A protein surface that mixes nonpolar side chains with charged ones poses a double problem: a binder must cover the former while compensating the latter for the water they lose. The site considered here, formed by helices and loops of an ATP-binding cassette domain-containing protein from Coriobacteriales, is such a surface.

The target sequence is: MREVPVELRAISKRYGGFEAVKSVSFSLMEGELCALIGENGAGKSTLIRLITGLSEPSSGTISMFGQTGRREIRSCRERLGYMSDLNASYPNLTARDNLVVRCIEWGLPTNRSIDGVLSTVGLGEAGGKKVKNFSMGMRRRLDLAIALLGDPELLILDEPTNGLDPMGIVEVRKILTHLNKDQGKTILVSSHNLEEMHKLATDYLFISHGRLIRRMTAPQLEKSCRGGFVLHVDDLERTRSVLGDETSHSFLPDGSVLMRYEEKKEGRGIAIEALSTAGVRVAEAYSHRKSLEEFYSELIGRESEL

The starting minibinder is: MTEEEELEEAIKELREVQEKLEKISDSGKPLDSPDARDLLRKFARLMRKIRKLAGPEQAKEYIKKL

Co-folded model of the target and the binder:
């Protein structure tokens, strides 16, 4: 039976007259790599602070690993690793010494697990180097190593790829994939950049203006952005007959037909040929693809209209 | 001793610990030696004290300078 490392039920957080989080409900399931996507100011940091216990909810409930009592939740929080500015590395210490100091601070063993954690984040050869001499990418990977101390079951990562060059992003993504797929860790990653989380995350939580506006799995996101083509035809009923009742299609505002075509590139040509043979005139045919940016803009735009 | 004086003393001691750790690193001794371990324990204790006296955000600023 899968555990539920985190569950929020109608969680709200107010700071004076400002409601930073507005009745948010979701579960984070064991083994998920969940991306919390939203603009800066959307409530991501507030949710993270509520989960990690740095803030108390104004209303609603949090459960962790099935526990709802305050004392039990505090104990459960020792099973999580949290990457934040508050746990920033010490620049004049080596990477290895940073991990030793953190273990001492947190009451964790300081034996051979330090080298294993350094190796996991790709810093095995850099353990003796002072952090002040690290690139931003190396420092970010050390921050992740710090979050891994104590071998937590749950990782909460605040903007782990923010500010990195493309190669640094690739390295962090590889580490997160390994932690999730090979070690089975449950991960919640905040980001304002959906593109950077694409193909890394198993699940997505979209947050805007303090509200959870959409939950989707990675297959659901892929399906929403799947390619297709638009046909302008002179006989919609005959087109349906030729392509079949099970063909996915929709009417666009201009009266054209959007045909979803997900499996083979030659299938487009086959469909057009079949329509022509059946006497349907195809006035225009062109590829239609919804980018991640386009999808995200539409999602946020619909929330603004509500 | 005032909290400000305690904080200044803790930071001064931390700088001394850092200098000693640097000497160990420069000498080629293993980082897990008893001497290095004792200094790292002192470092951790001093940082805990600094965070308690200054709060987490201000302690972060001291870390940047140390």
């Amino acid at each position: 039976m899968r555990e539920v490392p985190v569950e929020l039920r109608a969680i709200s957080k107010r700071y004076g007259g400002f409601e930073a989080v507005k009745s948010v409900s979701f579960s984070l399931m064991e083994g998920e790599l969940c991306a919390l996507i939203g603009e800066n100011g959307a409530g991501k940091s507030t949710l993270i602070r509520l989960i990690t216990g740095l803030s108390e909810p104004s209303s609603g409930t949090i459960s962790m690993f099935g526990q709802t009592g305050r004392r039990e939740i505090r104990s459960c929080r020792e099973r999580l690793g949290y990457m934040s500015d508050l746990n920033a590395s010490y620049p004049n210490l080596t990477a290895r010494d940073n991990l030793v100091v953190r273990c001492i601070e947190w009451g964790l063993p300081t034996n051979r697990s330090i080298d294993g954690v350094l190796s996991t984040v790709g810093l095995g050869e850099a353990g003796g180097k002072k952090v002040k001499n690290f690139s931003m990418g190396m420092r970010r990977r050390l921050d992740l190593a710090i979050a891994l101390l104590g071998d937590p079951e749950l990782l909460i990562l605040d903007e782990p790829t923010n500010g990195l060059d493309p190669m640094g992003i690739v390295e962090v993504r590889k580490i997160l994939t390994h932690l999730n797929k090979d070690q089975g860790k449950t991960i919640l990653v905040s980001s304002h950049n959906l593109e950077e989380m694409h193909k890394l995350a198993t699940d997505y939580l979209f947050i805007s203006h303090g509200r959870l506006i959409r939950r989707m799995t990675a297959p659901q996101l892929e399906k929403s952005c799947r390619g297709g083509f638009v046909l302008h035809v002179d006989d919609l009923e005959r087109t349906r007959s030729v392509l079949g009742d099970e063909t996915s299609h929709s009417f666009l505002p201009d009266g054209s037909v959007l045909m979803r075509y997900e499996e083979k590139k030659e299938g487009r040509g086959i469909a057009i040929e079949a329509l022509s043979t059946a006497g349907v005139r195809v006035a225009e045919a062109y590829s239609h693809r919804k980018s991640l940016e386009e999808f995200y803009s539409e999602l946020i735009g619909r929330e603004s209209e509500l | 001793m005032t909290e400000e004086e305690e904080l200044e003393e803790a930071i001064k001691e931390l700088r001394e610990v850092q200098e000693k750790l640097e000497k160990i690193s420069d000498s080629g001794k293993p980082l897990d030696s008893p001497d290095a371990r004792d200094l790292l324990r002192k470092f951790a204790r001093l940082m805990r004290k600094i965070r308690k006296l200054a709060g987490p955000e201000q302690a972060k600023e001291y870390i940047k300078k140390l």

The binder has 66 residues, so higher numbers always belong to the target, and the rest to the binder unless stated otherwise. Each step alters the running best, initially the starting design. All structures and binding effects here come from computation, not measurement.

I'd call the first change, R41M, neutral for predicted binding. In the binder's second helix, arginine and methionine both rest against the target's Ile104, which suggests that this contact needs no charge. Arg41 stays.

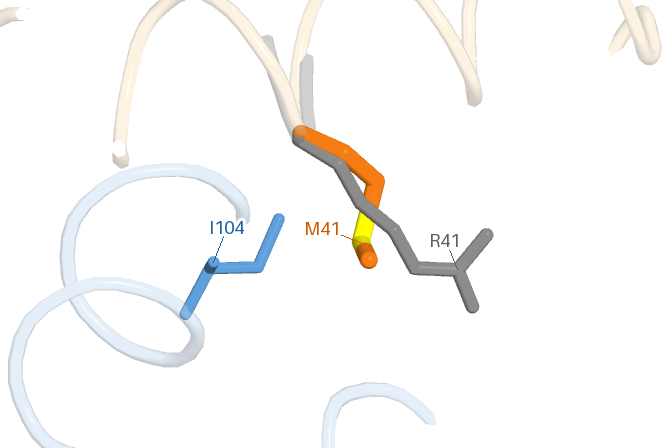
R41M beside target Ile104, with the old side chain gray, the new one orange and target residues blue. Throughout, dashed lines are the polar contacts of just the one model drawn; the discussion ignores those that don't recur across predictions.

Swap in A44Y, a turn along that helix, and the design ends up a far weaker binder in the prediction. Ala44 lies against Ile104, whereas the tyrosine variant cannot be placed reliably on the target. A ring probably overfills a space suited to a methyl group, and the change is dropped.

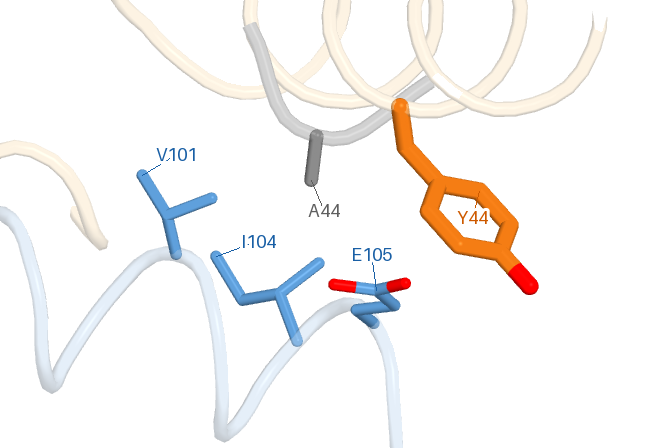
A44Y with target Val101, Ile104 and Glu105.

M47Y is likely, relative to the running best, to be very detrimental to modelled binding. Met47, also in the second helix, meets the target's Tyr90; with tyrosine, no dependable binding arrangement emerges. The rigid ring may not fit where a flexible chain does, and methionine remains.

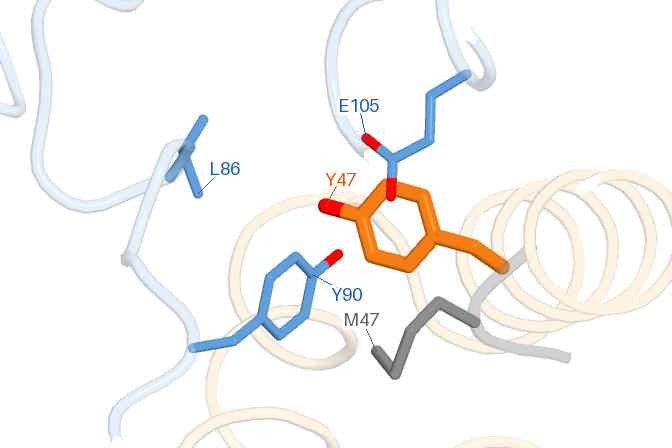
M47Y with target Leu86, Tyr90 and Glu105.

I'd call Q18S, in the first helix, neutral for computed binding. Glutamine only grazes the target's Asn92, while serine hydrogen-bonds to it, and salt bridges appear from Glu22 to Lys132 and from Asp26 to Lys130. These gains leave the unchanged outcome unexplained, and Gln18 is retained.

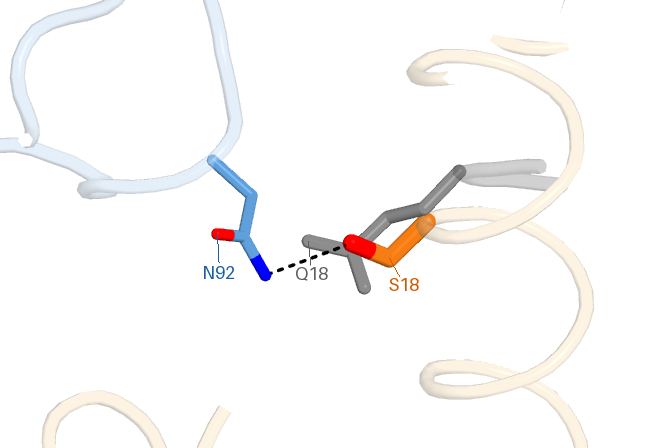
Q18S beside target Asn92.

Swap in A44N and predicted binding ends up weaker. Asparagine leans on Glu105 instead of Ile104. Although Ser25, Asp26 and Leu31 gain contacts, Leu40 leaves Asp97 and Val100, and Arg37 loses its hydrogen bond to Thr110. Taken with the tyrosine result, this suggests that the helix seats best with a small residue here, and alanine stays.

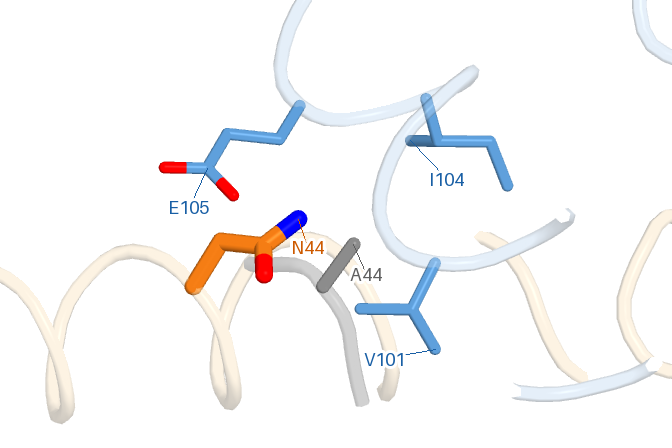
A44N with target Val101, Ile104 and Glu105.

L40E is expected to be strongly detrimental to binding. Leu40, in the second helix, covers the target's Asp97, Val100 and Val101, and the glutamate variant finds no convincing placement. A carboxylate would presumably pay both for burial against valines and for repulsion from aspartate. Leucine is kept.

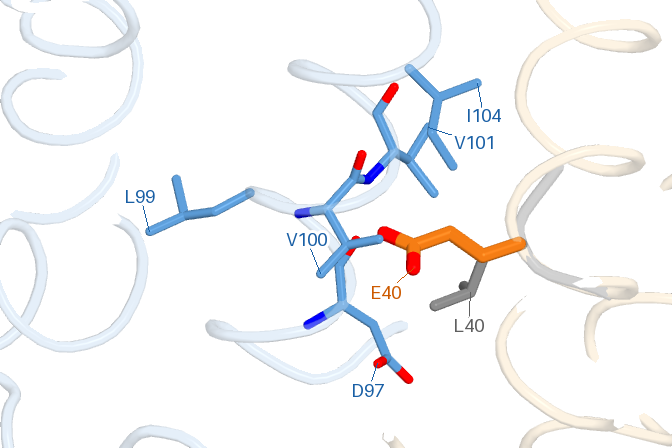
L40E laid onto the earlier design's pose, with target Asp97, Val100, Val101 and Ile104.

I'd call M47K neutral for predicted binding. Lysine replaces methionine's packing against Tyr90 with a hydrogen bond and pairs with Glu105, but it also approaches the positive Arg102. The binder shifts, with Asp26 replacing Glu22 as the ionic partner of Lys130, among other exchanges. Gains and costs seem to cancel, and Met47 stays.

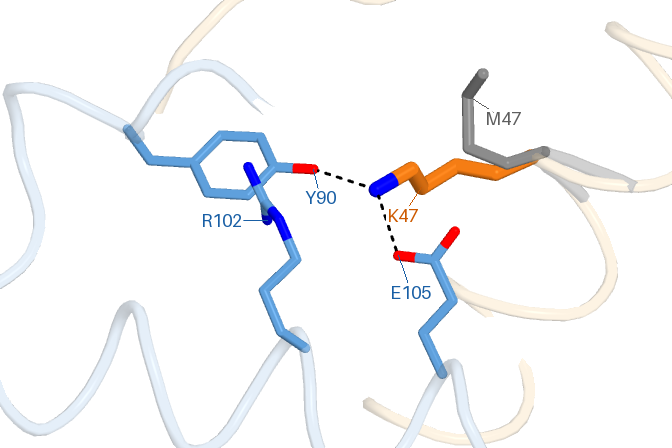
M47K with target Tyr90, Arg102 and Glu105, the old binder laid onto the new pose.

Swap in L31H and the design ends up a stronger binder by computation. In the loop between the first two helices, leucine merely brushes the target's Thr94 and Asp97. Histidine lies against Asp97 and hydrogen-bonds to it, plausibly because a polar ring can satisfy a carboxylate as a hydrocarbon cannot. This becomes the running best.

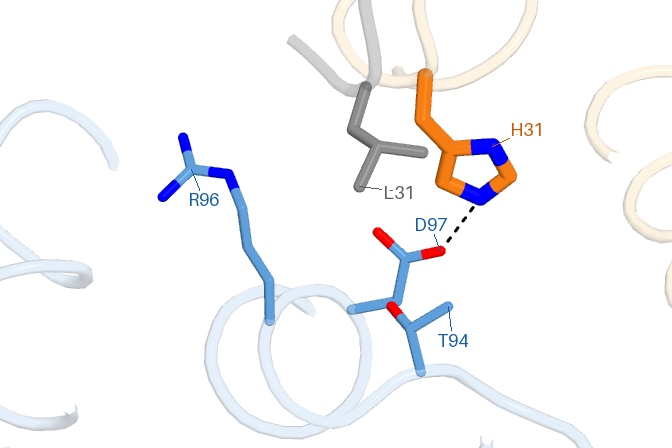
L31H with target Thr94, Arg96 and Asp97.

L66Y is likely neutral for modelled binding, relative to the new running best. The terminal leucine makes a backbone hydrogen bond to Asn92, while tyrosine only skims the target from Tyr90 to Leu93. The backbone of Lys65 takes over that bond and Ile63 reaches Ala88, perhaps offsetting the lost salt bridge between Lys60 and Asp85. The change is not kept.

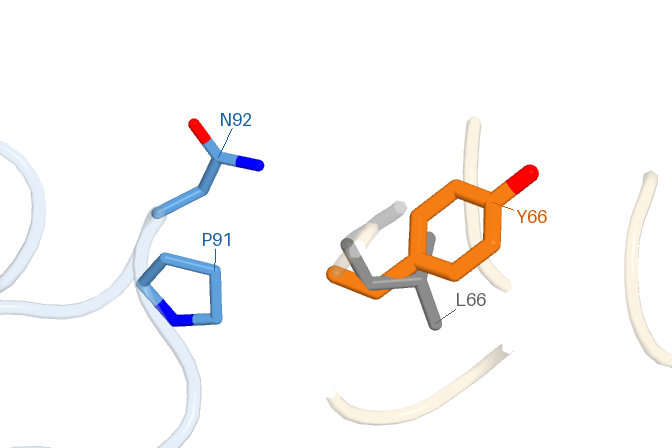
L66Y with target Pro91 and Asn92.

I'd call L21Y a winner for predicted binding. From the first helix, leucine scarcely reaches the target's Leu93. Tyrosine packs against Leu93 and Asp97 and hydrogen-bonds to Asp97 and the Thr94 backbone. Its longer, hydroxyl-tipped side chain appears to suit a spot where nonpolar and polar groups adjoin, and it is carried forward with His31.

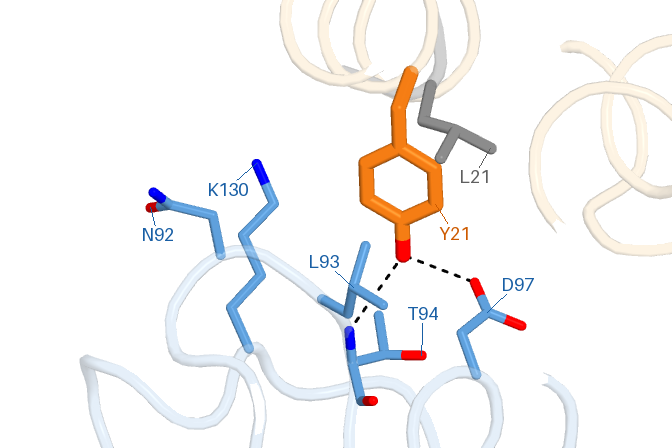
L21Y with target Asn92, Leu93, Thr94, Asp97 and Lys130.

Swap in L40G and I63K together and computed binding ends up far weaker. Glycine removes the side chain that covers Asp97, Val100 and Val101 and may loosen the helix, while lysine puts a charge where the third helix's Ile63 meets Tyr90. No reliable complex results. Either change could be responsible, and both are discarded.

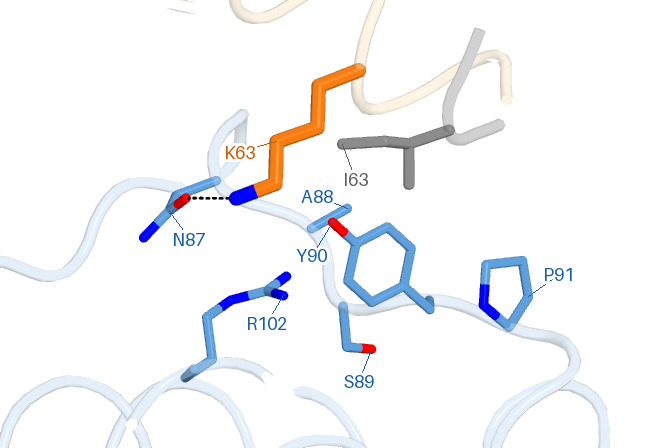
I63K with target Ala88, Tyr90, Pro91 and Arg102.

K60Y is expected to be neutral for binding. In the third helix, lysine lies against Asp85 and forms a salt bridge with it; tyrosine instead settles on Ala88 and Pro91. Ile63 also reaches Pro91, while Leu66 loses its bond to Asn92. Nonpolar contact apparently substitutes for polar contact without net gain, so Lys60 remains.

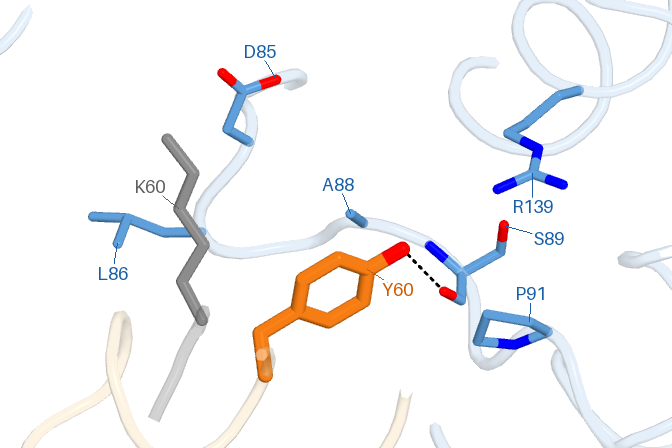
K60Y with target Asp85, Leu86, Ala88 and Pro91.

I'd call E22Y with E57K a heavy loser for predicted binding. In the first helix, Tyr22 trades glutamate's salt bridge to Lys130 for packing against Asn92 and Lys130. In the third, Glu57 pairs with the target's Arg49, whereas Lys57 only grazes Leu86. Charge reversal near an arginine is a plausible cost, but the step does not separate the changes, and neither is kept.

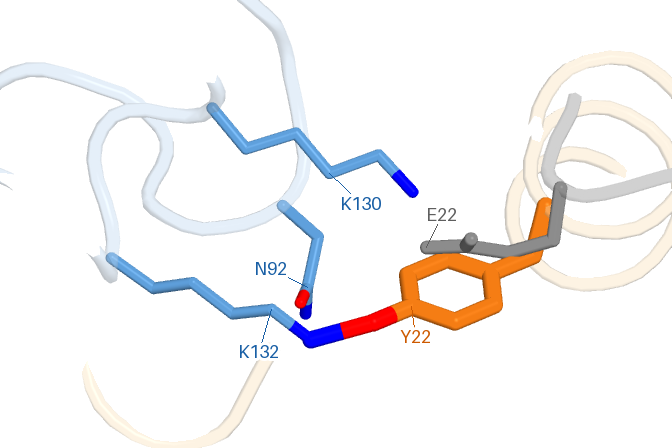
E22Y with target Asn92, Lys130 and Lys132.

Swap in R51N and the modelled binder ends up weaker. Arg51, in the second helix, hydrogen-bonds to Tyr90 and pairs with Glu105 despite the nearby Arg102. Asparagine, probably too short and lacking the charge, holds no lasting contact. Lys60 also leaves Asp85, though Leu40 gains Leu93. Arginine stays.

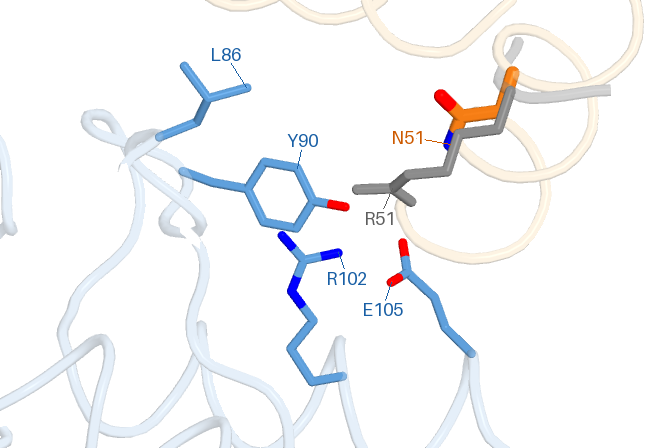
R51N with target Leu86, Tyr90, Arg102 and Glu105.

R51V with L66N is likely very detrimental to computed binding. Valine likewise forfeits the bonds to Tyr90 and Glu105, and Lys60 again leaves Asp85, while Asn66 preserves the backbone bond to Asn92. The previous step points toward the missing arginine, although Asn66 may contribute to the larger loss. Both changes are dropped.

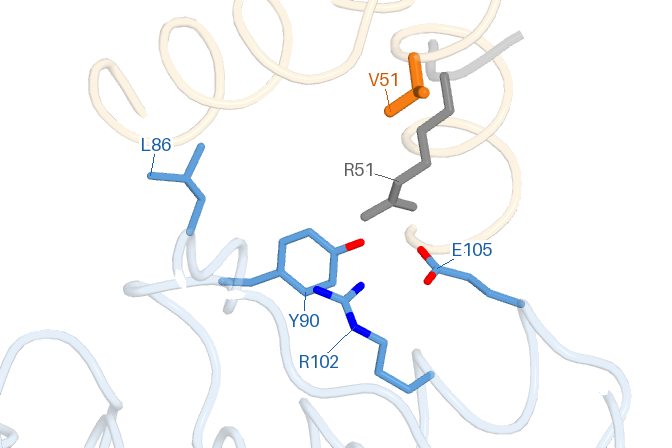
R51V with target Leu86, Tyr90, Arg102 and Glu105.

I'd call E22V with A36K a winner for predicted binding. Val22 gives up the salt bridge to Lys130, keeping only a glancing contact there and at Asn92, but Asp26 takes over the pairing. In the second helix, where Ala36 has no consistent partner, lysine forms a salt bridge with Asp97. His31 loses its hydrogen bond to that aspartate, and Pro56 meets Leu86. The new charge pair may explain the gain, but neither change is tested alone. Both are carried forward.

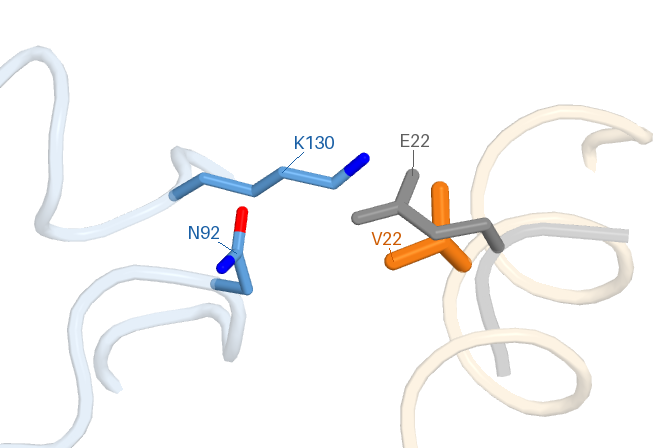
E22V with target Asn92 and Lys130.

M47E with L66Y is expected, relative to the running best, to be severely detrimental to binding. Glu47 keeps the packing against Tyr90 and adds a hydrogen bond to it, but sits near the negative Glu105. Arg51 loses its bond to Tyr90, Arg48 its packing against Glu105, and Gln18 its contact with Asn92. Tyr66 retains the backbone bond to Asn92 and is neutral alone in an earlier design, so repulsion at position 47 is the likelier cause. Neither is adopted.

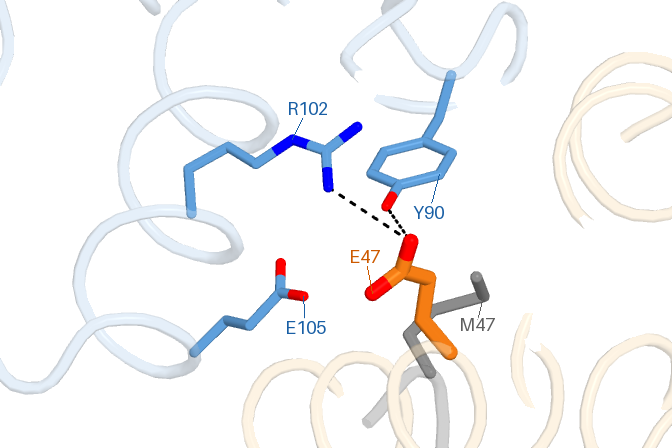
M47E with target Tyr90, Arg102 and Glu105.

The best design overall carries L21Y, E22V, L31H and A36K. It is predicted to bind far better than the starting design, and its interface is modelled with confidence.

Its sequence is: MTEEEELEEAIKELREVQEKYVKISDSGKPHDSPDKRDLLRKFARLMRKIRKLAGPEQAKEYIKKL

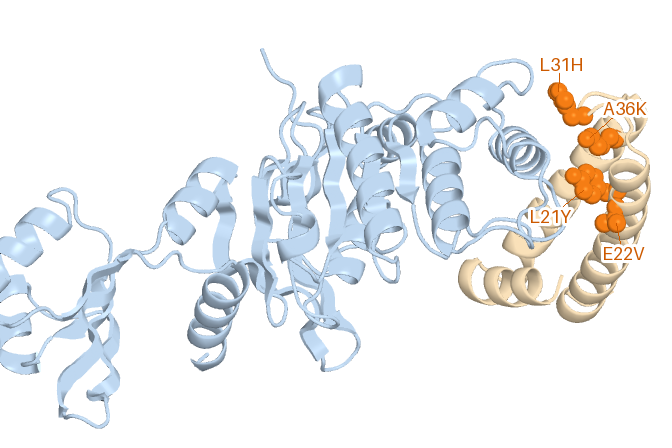
The whole final complex, with the target pale blue, the binder pale orange and side chains that differ from the start as orange spheres.

The predictions favor a nonpolar centre on the binder's second helix: Leu40 over the target's Val100 and Val101, the unvaried Phe43 against Tyr90, Leu93 and Val101, and a small Ala44 beside Ile104. Around the target's Tyr90, where Ile63 also packs, they favor flexible methionine or lysine at position 47 and a long, positive Arg51 reaching Glu105. Near the target's Asp97 they favor hydrogen-bond donors, namely Tyr21, His31 (which ends up against Arg96) and, in combination with Val22, Lys36. At the rim, the best design pairs binder acids with the target's Arg49 and Lys130, while positions 18, 41, 60 and 66 tolerate the single changes tried. The predictions argue against bulk at position 44, acid at 40, tyrosine and probably acid at 47, and short, uncharged side chains at 51.